# Shaping a minibinder for a plant COX assembly protein

The starting design is an 88-residue helical minibinder that sits against the COX assembly mitochondrial protein of flowering plants (Mesangiospermae). All structures and effects here are computed predictions about the interface, not measurements.

Target: MEEVGRDRTGCENLQRALSECHQRFGPGATRDAACRHLNRALAECLVSFVCPEESEAVRTLCGSGGTRLKRSQCQQAQLSLSVCISSHQPD

Starting binder: MSEKKLTKEQREKIVETLYKLVAEQLKKNGKSTDGLRELVRRLIMAAENPAKAALGILLTQVLLGNLSFDEAKRVANSFYEEYEKIVR

The two are predicted to dock like this:
């Protein structure tokens, strides 16, 4: 399936992996650095399920370095993603 | 059944509070805060529910690799404590 890790069950597996990563390292900068890729993967999983287009735009436009135009497009993509996430929150 | 009608002054205070809390954590992480205040402002001033909008900002920062989930949760908790003071 091309959407591995995008459904709720796949995201829960990533959450478990992140918890295990946190158990391997004590709190602090070492833990944050060692577990950073799992943090990003989980965030991508959660927001890609509900906001796939907006998530891709952030990933694409907010990459390494860029022109002033690219930075402006990144800011707009971040806004669009934040709005989308907000609209899908319960309560 | 009351609707959450926030004044412009309350929304501006929410903007400043959220920006300060997020920016402080980003700086501790060695991350740029460039454009963050404007992003927060644009989101909060247009939001129907600023409390939900705050989570949108925080999860976006986690996606960018600027915050961990644990950091986002701590910032959210600090924000909601201040948020209650602003809207009350």
């Amino acid at each position: 399936m091309e959407e591995v890790g995008r459904d709720r069950t796949g995201c829960e597996n990533l959450q478990r992996a992140l918890s295990e990563c946190h158990q391997r390292f004590g709190p602090g900068a070492t833990r944050d650095a060692a577990c950073r890729h799992l943090n990003r993967a989980l965030a991508e999983c959660l927001v890609s399920f509900v906001c796939p287009e907006e998530s891709e735009a952030v990933r694409t436009l907010c990459g390494s370095g860029g022109t002033r135009l690219k930075r402006s497009q990144c800011q707009q993509a971040q806004l669009s993603l934040s709005v989308c996430i907000s609209s899908h929150q319960p309560d | 059944m009351s609707e959450k009608k926030l004044t412009k002054e309350q929304r501006e205070k929410i903007v400043e509070t959220l920006y300060k809390l997020v920016a402080e954590q980003l700086k501790k992480n060695g991350k740029s805060t460039d454009g963050l205040r404007e992003l927060v402002r644009r989101l909060i001033m247009a939001a129907e529910n600023p409390a939900k909008a705050a989570l949108g900002i925080l999860l976006t920062q986690v996606l960018l690799g600027n915050l961990s989930f644990d950091e986002a949760k701590r910032v959210a908790n600090s924000f909601y404590e201040e948020y209650e003071k602003i809207v009350r």

The binder's second helix lies against target Gln76 to Val83. Its third runs from the target's tail to Ala43 and Val58, and its fourth begins beside target Asn39.

Each trial alters the best design so far, called the reference. Changed residues always belong to the binder, and the partners they touch belong to the target.

## Trial 1: Leu43Trp + Asp70Gly

Leu43, in helix 2, rests on Leu79, Ser82 and Val83; Asp70, in helix 4, grazes His22 and Arg31. Does this pair improve or worsen predicted binding?

It worsens it greatly, and no reliable bound arrangement emerges. Tryptophan may be too bulky, or glycine may loosen its helix.

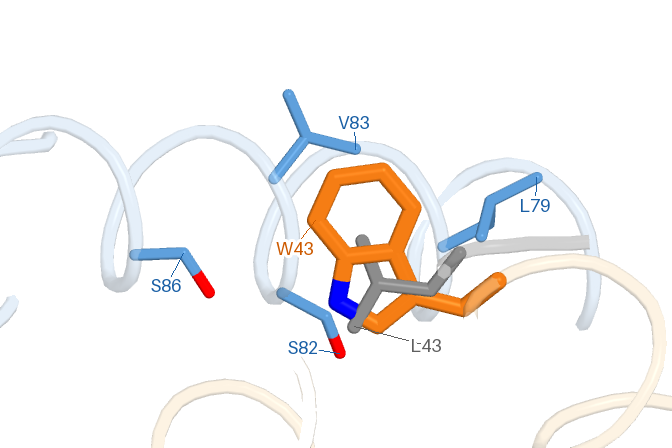
Leu43Trp near Leu79, Ser82 and Val83, with the old side chain gray, the new one orange and target residues blue. Here and below, any dashes link polar atoms that lie close in one sampled model; some don't hold up in repeat predictions, and the text doesn't count them.

## Trial 2: Lys52Arg + Ile57Tyr

In helix 3, Lys52 hydrogen-bonds to Gln89 and touches Asp91, while Ile57 brushes Ser82. Is this bad news for binding?

No, the prediction is neutral. Arg52 forms a salt bridge with Asp91, but binder Leu43 loses Ser82 and Val83, perhaps cancelling the gain.

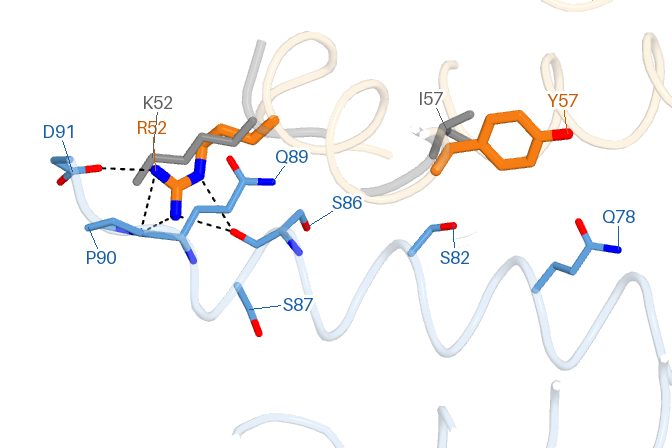
Lys52Arg + Ile57Tyr near Ser82, Gln89 and Asp91.

## Trial 3: Thr33Ile + Leu55Ser + Ile57Leu

Loop residue Thr33 has no steady partner, Leu55 leans on Gln89, and Ile57 brushes Ser82. Are these changes likely to hurt the interaction?

No, they are predicted to help, and all three enter the reference. The new side chains make little contact, but binder Gly35 gains a backbone hydrogen bond to Gln75 and binder Leu59 reaches Val47. The benefit may come from resettling.

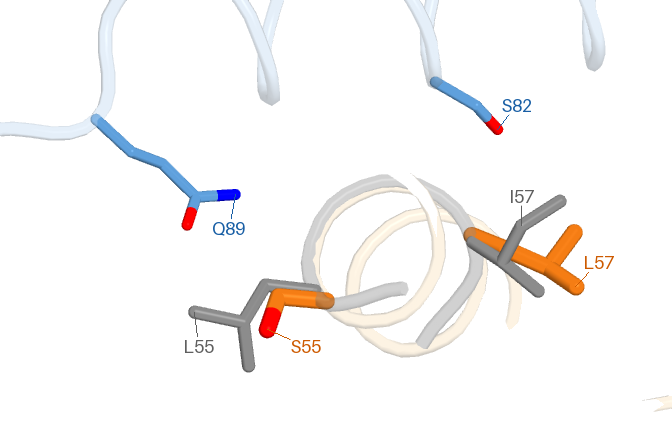
Leu55Ser + Ile57Leu near Ser82 and Gln89.

## Trial 4: Thr60Leu + Leu64His

In helix 3, Thr60 hydrogen-bonds to Ser82 and touches Gln78 and Leu81; Leu64 nestles against Val58, Cys62 and Gln78. Will predicted binding rise or fall?

It falls sharply. Leu60 lacks the hydroxyl that bonds to Ser82, and polar His64 only skims a largely nonpolar patch. Either could be costly.

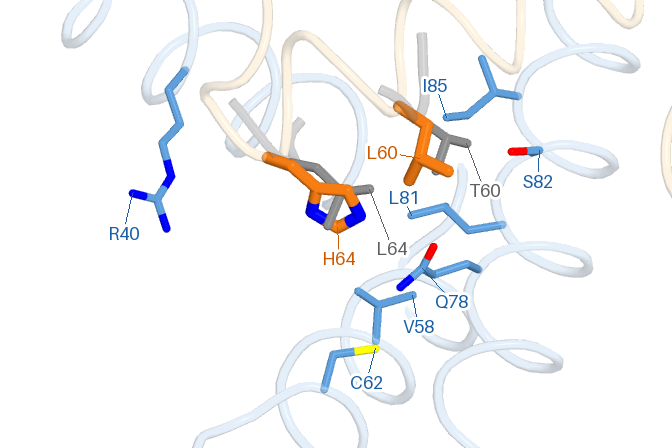
Thr60Leu + Leu64His near Val58, Cys62, Gln78 and Ser82.

## Trial 5: Arg42Leu + Leu43Ile

Both residues contact Leu79; Arg42 also hydrogen-bonds to Gln76, and Leu43 touches Ser82. Does binding suffer?

Yes, it is predicted to weaken. Ile43 keeps its partners, but leucine cannot bond to Gln76, a plausible source of the loss.

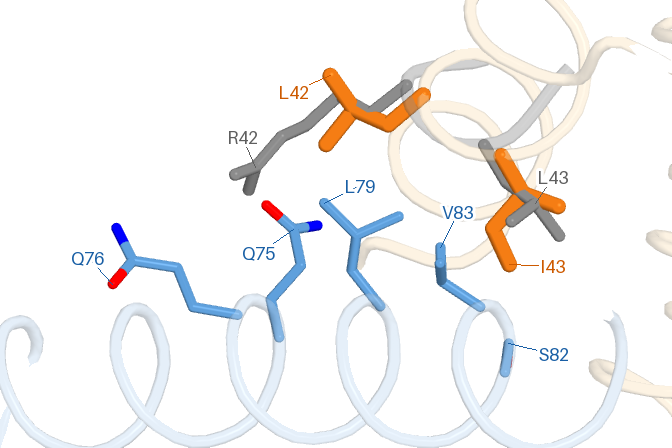
Arg42Leu + Leu43Ile near Gln76, Leu79 and Ser82.

## Trial 6: Asp34Glu + Ser68Thr

Both sit in loops, where Asp34 pairs with Arg71 and Ser68 grazes Asp32 and Asn39. Might these swaps harm the interaction?

No, it is expected to stay about the same. Glu34 preserves the salt bridge, and Thr68 fits more closely against both partners without a clear payoff.

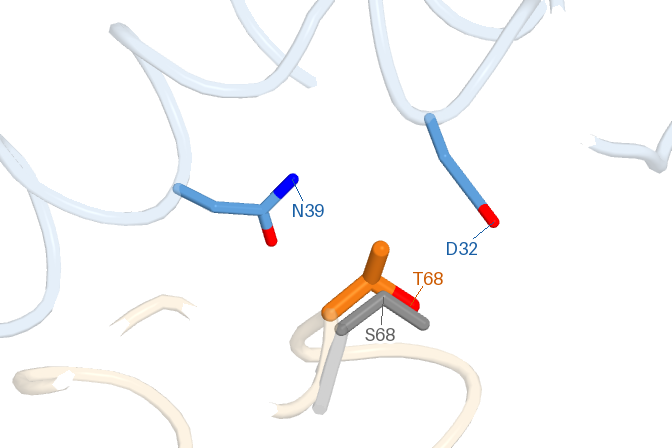
Ser68Thr beside Asp32 and Asn39.

## Trial 7: Met1Lys + Gly56Gln

Met1 has no lasting contact, while Gly56, in helix 3, lies just off Ser82, Ile85 and Gln89. Is the result a better or worse binder?

Far worse, by prediction, with no convincing docked position. Glutamine probably needs more room than the facing target helix allows.

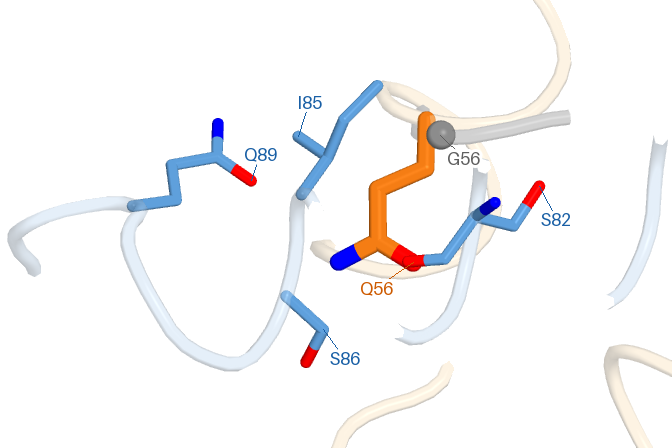
Gly56Gln facing Ser82, Ile85, Ser86 and Gln89.

## Trial 8: Glu38Arg + Asn66Ser

Glu38, in helix 2, brushes Gln75, and loop residue Asn66 has no steady partner. Is this trouble for binding?

No, computed binding is about level. Neither new residue engages the target, suggesting tolerant positions, although a few contacts elsewhere lapse.

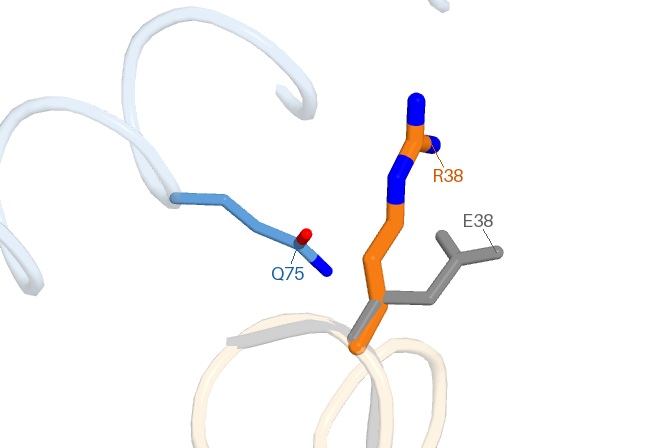
Glu38Arg near Gln75.

## Trial 9: Leu63Ala + Ser68Thr

Leu63, in helix 3, presses on Glu44, Val47 and Val58; Ser68 grazes Asp32 and Asn39. Would this pair be expected to hurt?

No, it should help greatly, and both changes join the reference. Ala63 makes a backbone hydrogen bond to Arg40 and fits against Ala43, Glu44 and Val47, while Thr68 meets Asp32, Arg36 and Asn39. Alanine may let the helices approach more closely. Trial 6 hints that Thr68 is not enough, though neither change is tested alone.

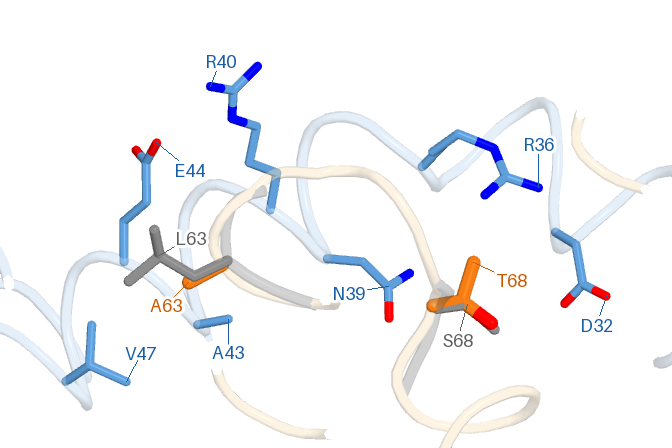
Leu63Ala + Ser68Thr near Asp32, Asn39, Arg40 and Ala43.

## Trial 10: Gly35Asp + Leu64Phe

Gly35 bonds to Gln75 through its backbone, and Leu64 sits against Val58, Cys62 and Gln78. Do the larger residues improve or worsen predicted binding?

They worsen it. Both keep their partners, but binder Thr60 and Gln61 lose hold of Gln78, possibly because the ring crowds it.

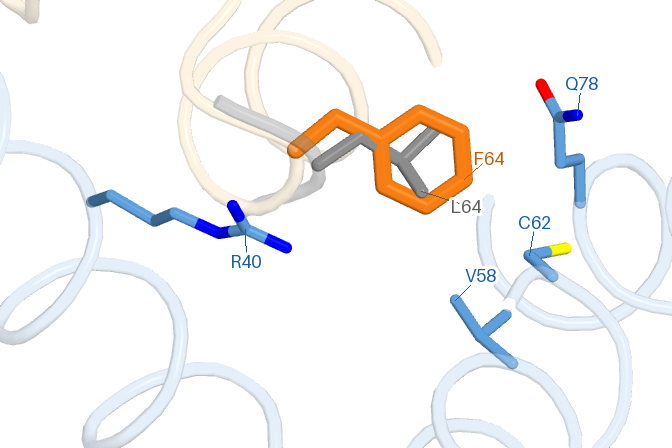
Leu64Phe beside Val58, Cys62 and Gln78.

## Trial 11: Asp34Tyr + Leu36Tyr + Phe69Leu

Asp34 and Leu36 skim Gln75. Phe69, in helix 4, covers Asn39, Leu42 and Ala43, with a backbone bond to Asn39. Is this trio bad for binding?

Yes, modelled binding suffers. Tyr34 gains a backbone bond to Gln75, but Leu69 packs only against Leu42, probably filling the site less well than a ring.

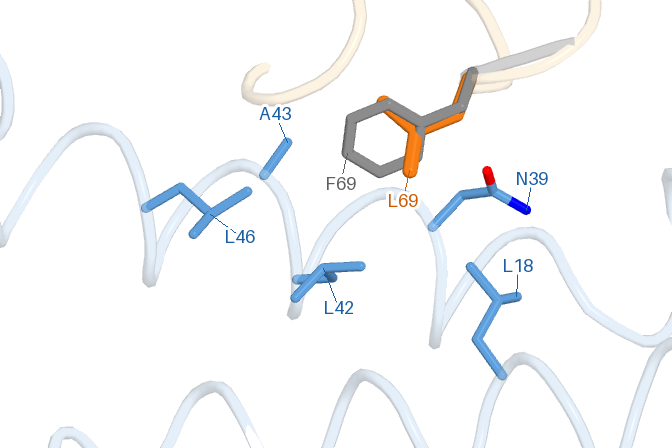
Phe69Leu near Asn39, Leu42 and Ala43.

## Trial 12: Gly35Asp + Leu43Val + Ala63Ile

Gly35 bonds to Gln75, Leu43 touches Leu79 and Ser82, and Ala63 bonds to Arg40 beside Ala43, Glu44 and Val47. Is the interaction likely to be hurt?

Yes, the predicted loss is large. Asp35 adds a salt bridge with Arg71 and Val43 keeps its partners, but Ile63 loses the Arg40 bond. Its bulk may hold the backbone away.

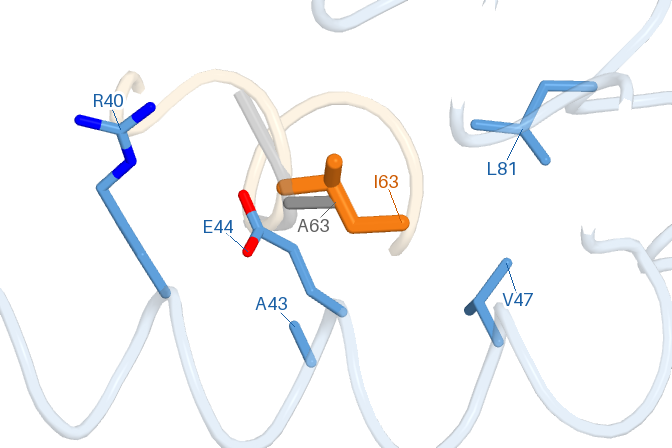
Ala63Ile near Arg40, Ala43, Glu44 and Val47.

## Trial 13: Gly56Ser + Ala63Glu + Glu71Gln

Gly56 skims Ser82, Ile85 and Gln89, and Ala63 bonds to Arg40. Glu71, in helix 4, pairs with Arg36 near like-charged Asp32. Does predicted binding strengthen or weaken?

It weakens despite new contacts. Ser56 bonds to Ser86, while Glu63 keeps Arg40 and reaches target Ser55 and Arg59. However, Glu63 lies near negative Glu44, and Gln71 trades its salt bridge for a hydrogen bond to Asp32; these costs may dominate.

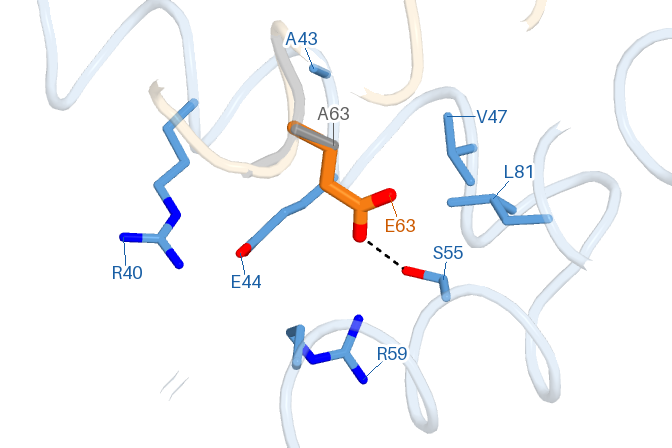
Ala63Glu among target Arg40, Glu44, Ser55 and Arg59.

## Trial 14: Gly56Glu + Phe69Asn + Glu71Gln

Gly56 faces Ser82 and Ile85, Phe69 covers Leu42 and Ala43, and Glu71 pairs with Arg36. Does this spell trouble?

Yes, predicted binding drops steeply, leaving no dependable placement. Crowding at 56 and a missing ring at 69 are both plausible causes.

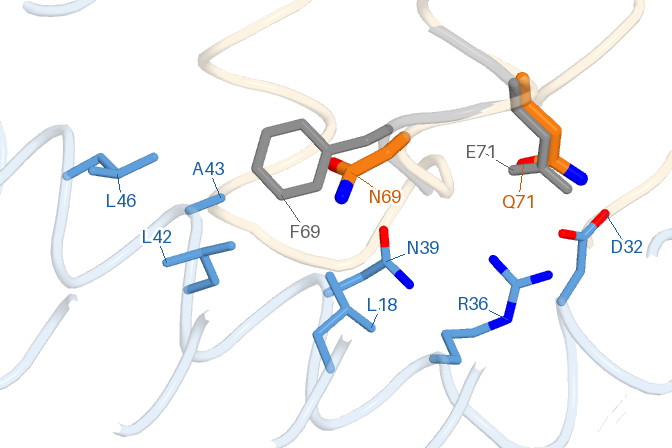
Phe69Asn + Glu71Gln near Arg36, Asn39 and Leu42, with the variant laid onto the earlier design's pose.

## Trial 15: Phe69Tyr + Glu71Asp + Arg74Gln

Along helix 4, Phe69 rests on Asn39, Leu42 and Ala43, while Glu71 and Arg74 form salt bridges with Arg36 and Asp32, respectively. Could these changes damage the interaction?

Yes, it is expected to suffer badly. Tyr69 only grazes Asn39, and both salt bridges vanish. The hydroxyl may not suit the nonpolar site, and the shorter side chains may fall short of their partners.

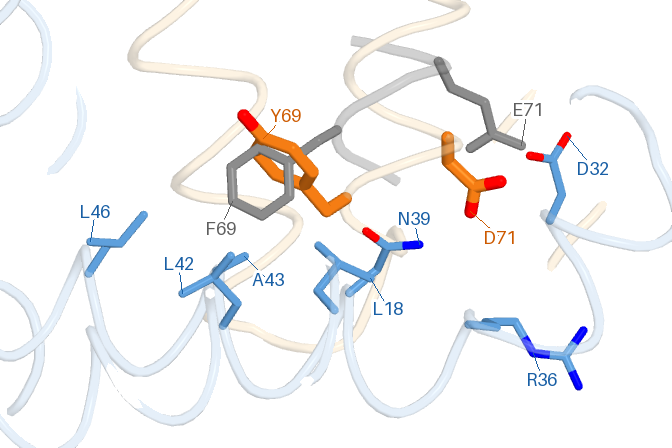
Phe69Tyr + Glu71Asp near Asp32, Arg36, Asn39 and Leu42.

## Trial 16: Leu57Tyr + Thr60Ile + Phe69Leu

Leu57 brushes Ser82, Thr60 hydrogen-bonds to it, and Phe69 covers Asn39, Leu42 and Ala43. Does predicted binding improve or worsen?

It worsens markedly. Tyr57 stays peripheral, Ile60 touches more residues but cannot bond to Ser82, and Leu69 keeps only its backbone bond. Extra nonpolar contact apparently cannot offset these losses.

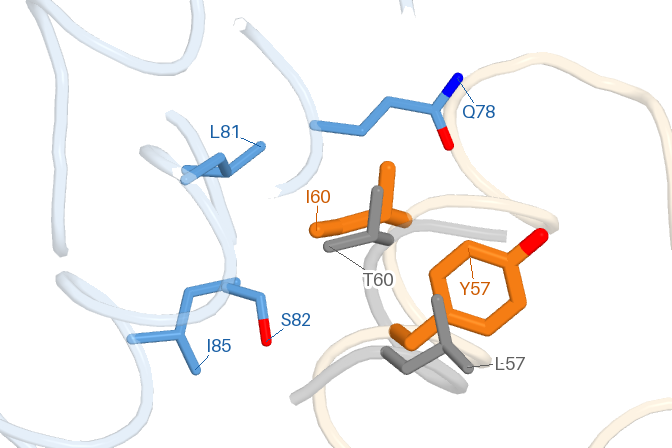
Leu57Tyr + Thr60Ile near Gln78, Leu81, Ser82 and Ile85.

## Trial 17: Arg42Tyr + Phe69Asn

Arg42 bonds to Gln76 and leans on Leu79; Phe69 lies over Asn39, Leu42 and Ala43. Is this pair bad news?

Yes, computed binding is much weaker. Tyr42 keeps only Leu79, and Asn69 only its backbone bond to Asn39, so two likely anchors loosen together.

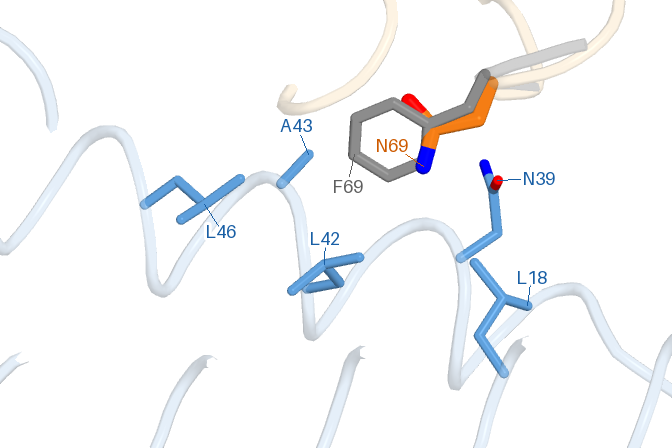
Phe69Asn near Asn39, Leu42 and Ala43.

## Trial 18: Glu38Asp + Ala63Glu + Leu64Ile

Glu38 brushes Gln75, Ala63 bonds to Arg40, and Leu64 meets Val58, Cys62 and Gln78. Are these changes likely to hurt?

Yes, heavily, in the prediction. Asp38 and Ile64 keep their partners. Glu63 again reaches target Ser55 and Arg59 but leaves Arg40, Ala43 and Glu44, suggesting that the helix is displaced.

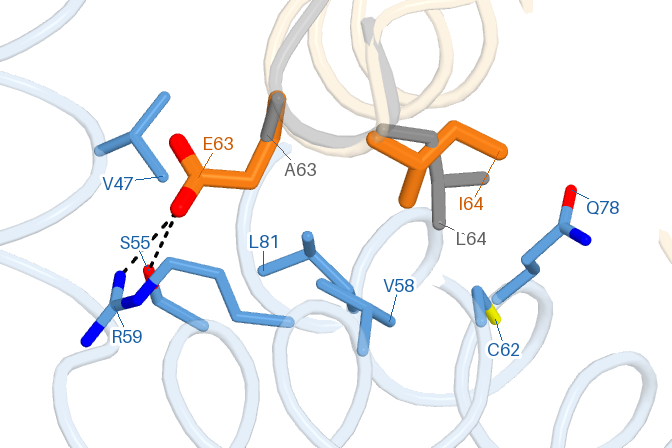
Ala63Glu + Leu64Ile near target Val47, Ser55, Val58 and Arg59, with the old binder laid onto the new pose.

## What this target wants

The best design comes from trial 9 and carries Thr33Ile + Leu55Ser + Ile57Leu + Leu63Ala + Ser68Thr. It is predicted to bind far better than the start, with a confidently modelled interface.

Final binder: MSEKKLTKEQREKIVETLYKLVAEQLKKNGKSIDGLRELVRRLIMAAENPAKAASGLLLTQVALGNLTFDEAKRVANSFYEEYEKIVR

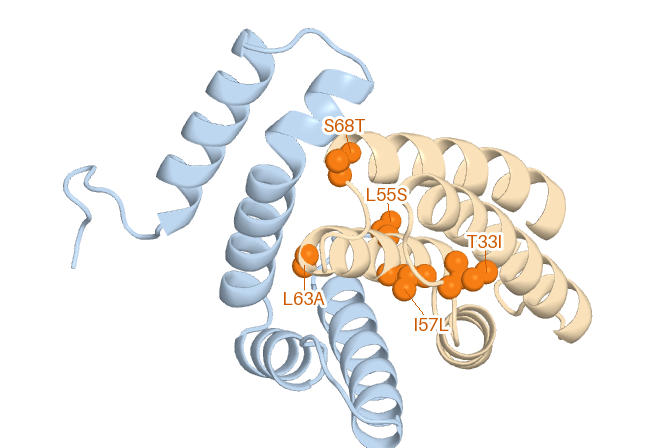
The final complex, with the target pale blue, the binder pale orange and side chains that differ from the start as orange spheres.

Because changes come in groups, lessons about single positions are inferences. The predictions favor small residues where the helices meet: binder Gly56 facing target Ser82 and Ile85, and binder Ala63 beside target Arg40 and Ala43. They favor fitted nonpolar side chains, with binder Leu43 on target Leu79, Leu64 on target Val58 and Cys62, and Phe69 on target Leu42 and Ala43.

The favored polar links join binder Arg42, Thr60 and Gln61 to target Gln76, Ser82 and Gln78, respectively. At the edges, binder Lys52, Glu71 and Arg74 complement the charges of target Asp91, Arg36 and Asp32, with binder Thr68 close to the last two.

The predictions argue against enlarging binder positions 56 or 63, removing the hydroxyl at 60, or replacing Arg42, Leu64 or Phe69. Added contacts seem to count for little when they disturb this close fit.